The target is a GrpB family protein from Rhizobium.

Target sequence: MRIEIEEPRQSWGEDFAALKRVIMRVAPAGAYLHHIGSTAIPGLPAKDIIDLQLTVNDLVDVDADALEQAGFERRPIVTDHCPPGFDLPEGDLRKAFYRSKGRPANLHVRERGRFNQRYSLFCRDFLRAHPTRQAPMR

Starting nanobody, numbered sequentially rather than by an antibody scheme: QLQLVESGGGLVQAGGSLRLSCTASGSTFFMGWFRQGPGKEREFVAVIVVSTGSTYYVDSVKGRFTISRDNAKNTLYLQMNSLKSEDTAVYYCAAQGAGGDFRTYWGKGTRVTVSS

The predicted pose of the binder on its target:
Amino acid sequence: MRIEIEEPRQSWGEDFAALKRVIMRVAPAGAYLHHIGSTAIPGLPAKDIIDLQLTVNDLVDVDADALEQAGFERRPIVTDHCPPGFDLPEGDLRKAFYRSKGRPANLHVRERGRFNQRYSLFCRDFLRAHPTRQAPMR
Amino acid sequence: QLQLVESGGGLVQAGGSLRLSCTASGSTFFMGWFRQGPGKEREFVAVIVVSTGSTYYVDSVKGRFTISRDNAKNTLYLQMNSLKSEDTAVYYCAAQGAGGDFRTYWGKGTRVTVSS
């Protein structure tokens, strides 16, 4: 299936809220879920895929079987790429990654306070304050 | 709630220098500078990771601008050298607090005008 850049949908916020209800029922105590990536930026054209960040205290606290039963398949990605211009220890880039089997969504699980967890939110907030229209659907 | 206060803006001739300051009311993880020129969208200028000192700059300011921080004063600086008319903008300080809310906070901005 090919997913193309679309004009912004008003439903992306509602889609996030629905996914949040499902994920947070099985998330570890103290976890928090953020809407991240392009669909979290009002007015920005994006692929119709919801990116989510589950912030946890420790990746080992996540019940992968419970997430599987909730419709999220664990993928073998365990580390983020280091952003250009940074030199970061591997521990600051650790993650778990799940893909929704239903409504297209990517679930990034990152540890509270690590660089990658904070950076994704800083980048989102930058784009929210500074929206840049993507090129039209080509 | 994190508060950011910028200062140091003003009128300067092309080729000149100016140093901007931003004082944060609490602990920060990222600090950076953004700017908005006349009729333009706000754009990224530079960022520093507080814990490591790592920095990143937009290409248009590399070699001319230096971001730095005084930990004791909890103050961020932007040293701007070899200023050009296209650097004319309102400069905004931005920071992510070190606390658990992970929000980004913005200052009110300080105006820099570069005359030719």

All structures and effects of substitutions described here come from computational predictions, not measurements.

## Variant 1: Phe30Val and Thr104Val

Relative to the starting design, the first baseline, Phe30Val with Thr104Val greatly weakens the predicted association. Binder Phe30 lies against the target's helical residues Phe115, Arg118, Tyr119 and Phe122, while binder Thr104 hydrogen-bonds to target Asp125. Valine offers neither a broad ring nor a hydroxyl, but the variant has no reliable pose, and the two effects cannot be separated.

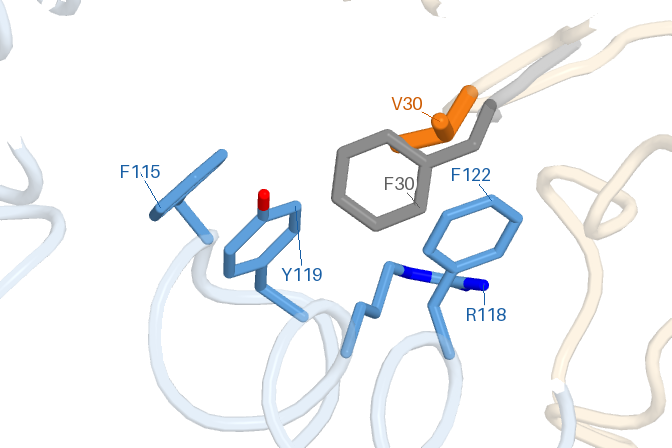
Phe30Val beside target Phe115, Arg118, Tyr119 and Phe122, with the old side chain gray, the new one orange and target residues blue. In every panel, a dashed line is a polar contact in that particular model; the text goes by what most predictions agree on, which may be fewer bonds.

## Variant 2: Val49Leu

Val49Leu is predicted to leave the nanobody binding more tightly. Valine touches only Phe86, in a target loop, whereas the longer leucine also reaches target Phe115. The added nonpolar contact may outweigh the loss of backbone hydrogen bonds from binder Arg42 and Glu43 to target His130. Leu49 joins the baseline.

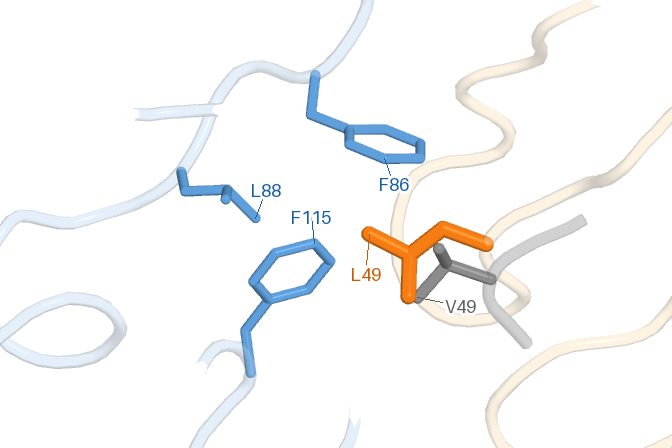
Val49Leu with target Phe86, Leu88 and Phe115.

## Variant 3: Phe102His

Against the target, the Phe102His variant is computed to perform far worse than the baseline. Phenylalanine rests against target Arg112, Gln117, Arg118 and Leu121. Histidine adds hydrogen bonds to Gln117 and Arg118 but loses Arg112, suggesting that these bonds do not compensate for a smaller, more polar ring.

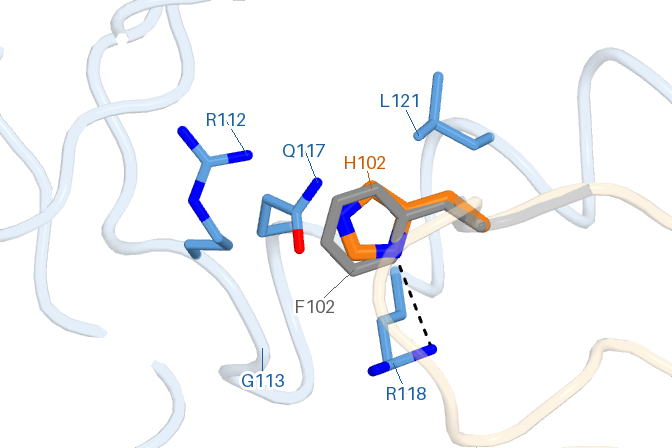
Phe102His with target Arg112, Gln117, Arg118 and Leu121.

## Variant 4: Phe102Leu

Phe102Leu is predicted to be strongly affinity-lowering. Leucine keeps target Arg118 and Leu121 and gains Tyr32, but gives up Arg112 and Gln117. Hydrophobicity alone therefore seems insufficient here, and the baseline keeps Phe102.

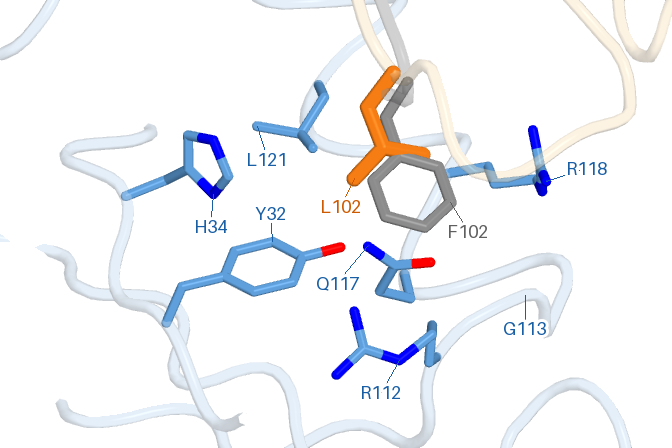
Phe102Leu among target Tyr32, Arg112, Gln117, Arg118 and Leu121.

## Variant 5: Phe30Leu

Relative to the baseline, Phe30Leu strengthens the modelled association. Leucine stays against target Tyr119 and Phe122 while releasing Phe115 and Arg118. The lost contacts do not explain the gain, although a branched chain may fit more easily beside the two rings. Leu30 is carried forward.

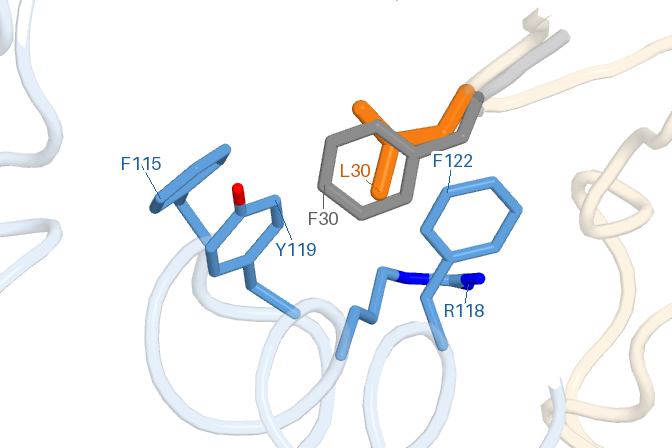
Phe30Leu beside target Phe115, Arg118, Tyr119 and Phe122.

## Variant 6: Leu30Arg

Leu30Arg is expected to leave the nanobody binding far less tightly. The variant cannot be placed on the target with confidence. A likely reason is that arginine brings a charge, which is costly to bury, where leucine meets the aromatic surface of target Tyr119 and Phe122.

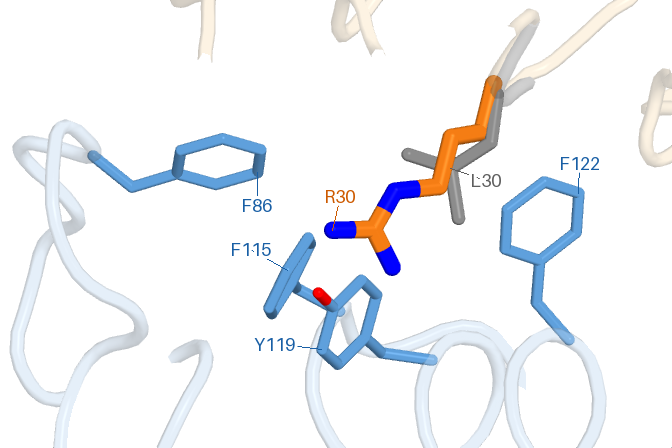
Leu30Arg laid onto the earlier design's pose, near target Phe86, Phe115, Tyr119 and Phe122.

## Variant 7: Tyr56Met and Phe102Glu

The variant combining Tyr56Met and Phe102Glu performs better than the baseline in the prediction. At the target loop, binder Met56 keeps the contact with Phe86 but not Pro84. Binder Glu102 loses target Arg112, hydrogen-bonds to Tyr32 and Gln117, and still lies along Arg118 and Leu121. Binder Ala98 loses its backbone hydrogen bond to target Arg118. A carboxylate plausibly suits this site of donors and positive charges, but this comparison credits neither substitution alone. Both enter the baseline.

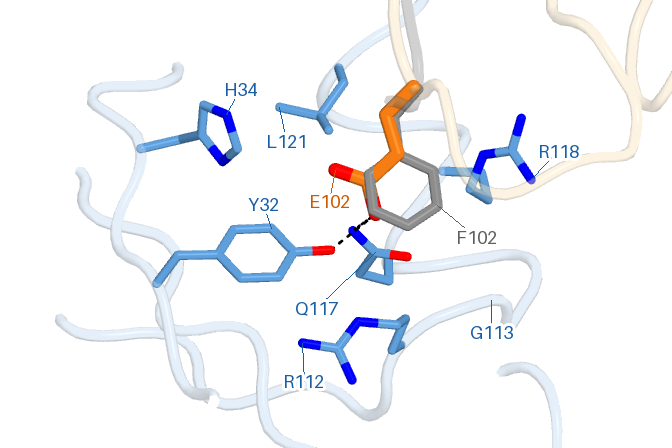
Phe102Glu with target Tyr32, Arg112, Gln117, Arg118 and Leu121.

## Variant 8: Met56Tyr and Glu102Leu

Met56Tyr with Glu102Leu is computed to be strongly affinity-lowering. The restored tyrosine touches target Pro84 instead of Phe86, and leucine cannot form glutamate's hydrogen bonds to target Tyr32 and Gln117. Binder Gln96 also parts from target Phe122. Any of these losses could contribute.

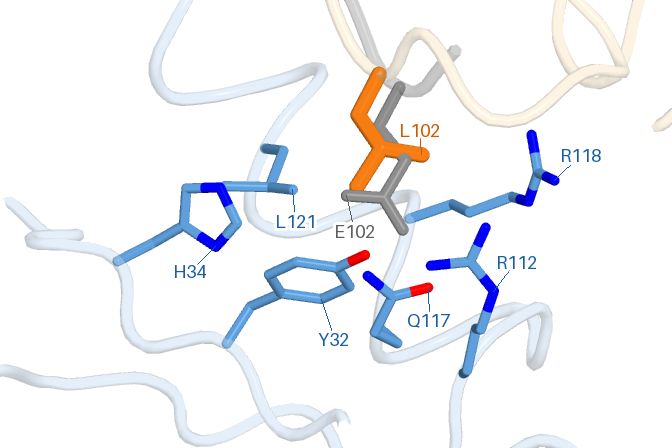
Glu102Leu near target Tyr32, Gln117, Arg118 and Leu121.

## Variant 9: Leu30Val, Gln96Met and Glu102His

Together, Leu30Val, Gln96Met and Glu102His greatly weaken the predicted association. No dependable pose emerges, so only the old contacts offer clues. Valine shortens the side chain facing target Tyr119 and Phe122, methionine removes the amide bonded to the backbone of target Arg118, and histidine replaces the carboxylate held by target Tyr32 and Gln117.

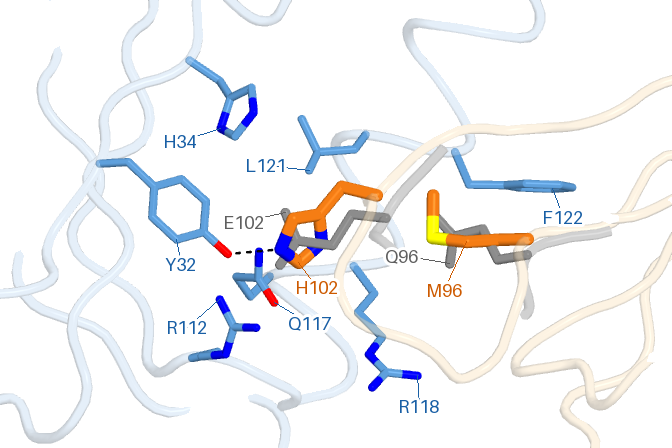
Glu102His and Gln96Met with target Tyr32, Gln117, Arg118 and Phe122.

## Variant 10: Gly100Asp and Arg103Asn

Gly100Asp with Arg103Asn is predicted to leave the nanobody binding less tightly. Binder position 100, previously without a stable contact, gains a backbone hydrogen bond to target Arg118, as does binder Ala98. Position 103 only grazes target Asp125 before and after. Binder Asp101 takes over target Tyr32 from binder Glu102, which also loses its bond to target Gln117. This rearrangement may cost more than it returns.

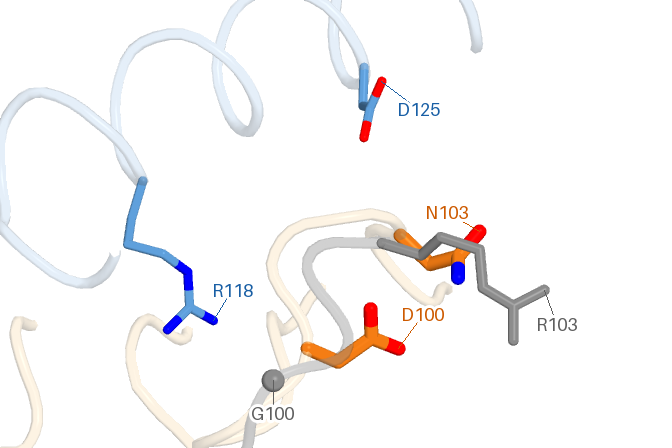
Gly100Asp and Arg103Asn with target Arg118 and Asp125.

## Variant 11: Glu102Leu

Against the target, Glu102Leu alone is computed to perform worse than the baseline. Leucine preserves the packing against target Tyr32, Arg118 and Leu121, so the missing hydrogen bonds to Tyr32 and Gln117 are the likely cause. Variant 8 differs only in having Tyr56 and suffers more, which suggests that Met56 is preferable in this background.

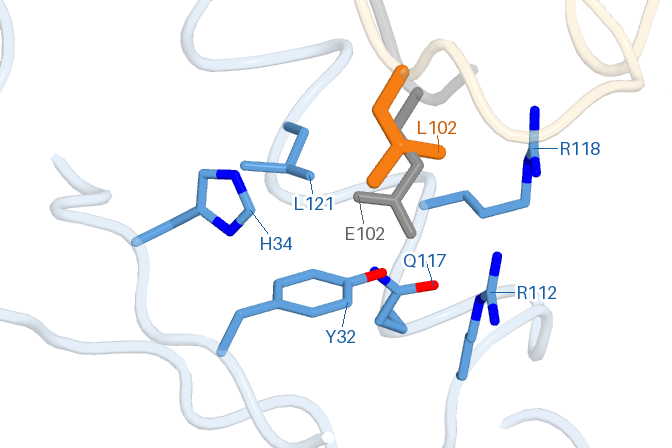
Glu102Leu beside target Tyr32, Gln117, Arg118 and Leu121.

## Variant 12: Leu49Val and Glu102Met

Leu49Val with Glu102Met is predicted to be strongly affinity-lowering. Methionine lies against target Gln117, Arg118 and Leu121, but loses Tyr32 and glutamate's hydrogen bonds. Valine touches target Phe86 and Phe115 just as leucine does, so the contacts reveal no penalty at position 49, though variant 2 suggests one.

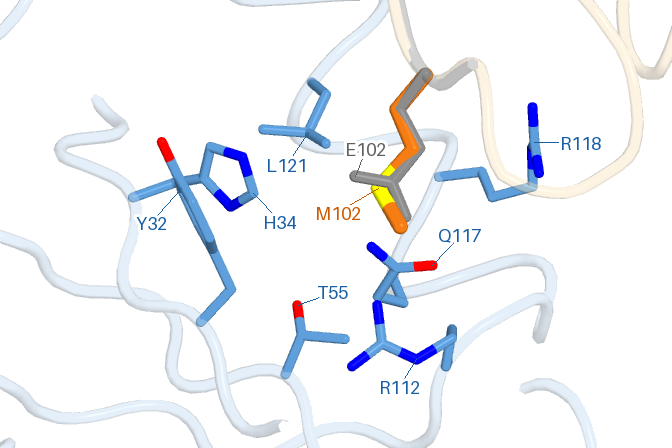
Glu102Met among target Tyr32, Gln117, Arg118 and Leu121.

## Variant 13: Leu30Ser, Val47His and Ala98Asp

Relative to the baseline, Leu30Ser, Val47His and Ala98Asp sharply weaken the modelled association, leaving no trustworthy pose. In the baseline, binder Leu30 and Val47 between them cover target Phe86, Tyr119 and Phe122, while binder Ala98 merely brushes target Arg118. Polar replacements probably suit the aromatic patch poorly, although no single substitution can be blamed.

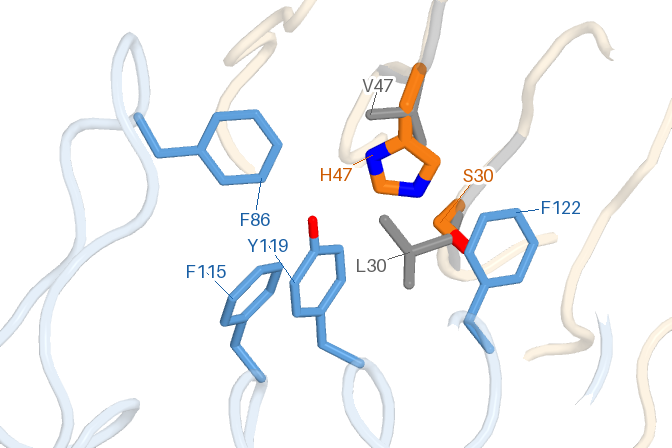
Val47His and Leu30Ser laid onto the earlier design's pose, with target Phe86, Phe115, Tyr119 and Phe122.

## Variant 14: Ala98Gly, Gly100Asp and Glu102Trp

Ala98Gly, Gly100Asp and Glu102Trp are together expected to make the nanobody bind more tightly. Tryptophan gives up glutamate's hydrogen bonds but keeps target Tyr32, Arg118 and Leu121, and its broad ring extends to Arg112 and the strand residues His34 and Thr55. Binder Asp100 forms a salt bridge with target Arg112 where glycine has no lasting contact. Binder Gly98, like alanine, scarcely meets target Arg118.

Wider packing and charge pairing may both help, but neither is isolated. Asp100 also occurs in the unfavorable variant 10, so its value may depend on its neighbors. All three substitutions are carried forward.

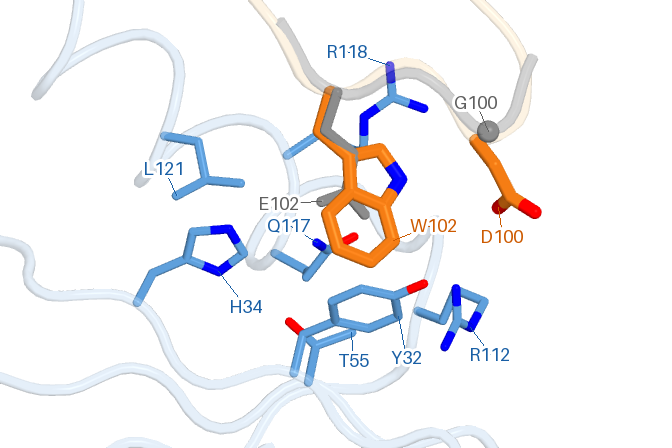
Glu102Trp and Gly100Asp with target Tyr32, His34, Thr55, Arg112, Arg118 and Leu121.

## Variant 15: Asp101Gln

The Asp101Gln variant is predicted to perform worse than the baseline. Binder Asp101 makes a backbone hydrogen bond to target Arg118, whereas glutamine holds no consistent contact, and binder Ala94 loses target Phe122. Because the lost bond involves the backbone, aspartate may act by shaping the binder's loop.

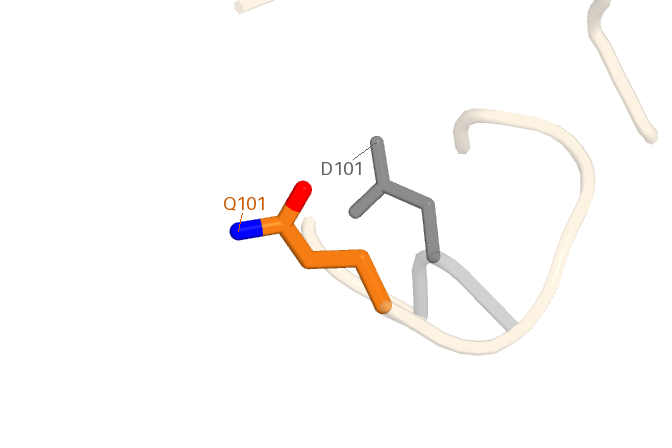
Asp101Gln, with no target residue close enough to be drawn.

## Variant 16: Thr104Lys

Thr104Lys is computed to be affinity-lowering. Lysine still touches target Phe122 and Asp125, but trades threonine's side-chain and backbone hydrogen bonds with Asp125 for a bond to the backbone of Phe122. Packing also shifts elsewhere, with binder Phe44 replacing Arg42 and Trp106 against target Phe126, for example. A short hydroxyl side chain appears to suit the target aspartate better than a long, positively charged one.

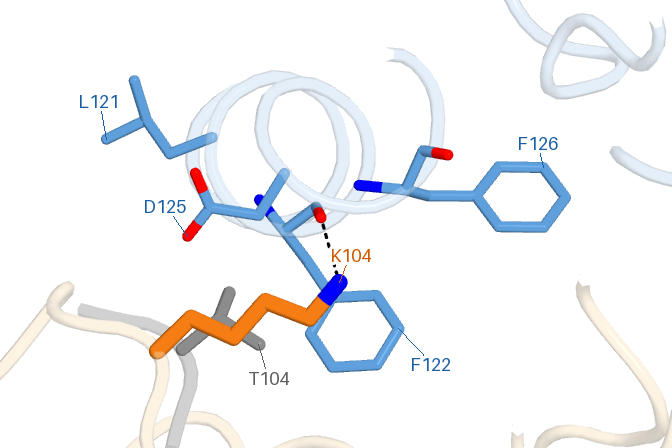
Thr104Lys beside target Leu121, Phe122, Asp125 and Phe126.

## The resulting design

Variant 14 is the best design overall and is predicted to bind far better than the start. It carries Phe30Leu, Val49Leu, Tyr56Met, Ala98Gly, Gly100Asp and Phe102Trp.

Final sequence: QLQLVESGGGLVQAGGSLRLSCTASGSTFLMGWFRQGPGKEREFVAVILVSTGSTMYVDSVKGRFTISRDNAKNTLYLQMNSLKSEDTAVYYCAAQGGGDDWRTYWGKGTRVTVSS

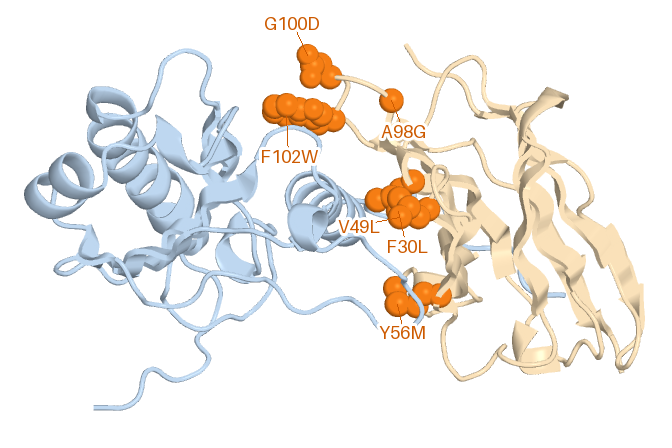
The final complex, with the target pale blue, the binder pale orange and side chains that differ from the start as orange spheres.

The predictions favor nonpolar side chains against the target's aromatic surface of Phe86, Phe115, Tyr119 and Phe122. Leucine at binder positions 30 and 49 has the clearest support, with Val47 and Met56 completing the cover. At position 102 they favor tryptophan spanning the target's strand and helix residues, tested only alongside Gly98 and an Asp100 that pairs with target Arg112. A hydrogen-bonding glutamate is an alternative at 102.

They also favor keeping the binder's polar anchors: Asp101, within the loop starting at Gln96 that hydrogen-bonds to target Arg118, and Thr104 against target Asp125. The choices to avoid are arginine at 30, histidine or leucine at 102, glutamine at 101, lysine at 104 and, less certainly, other polar side chains facing the aromatic surface.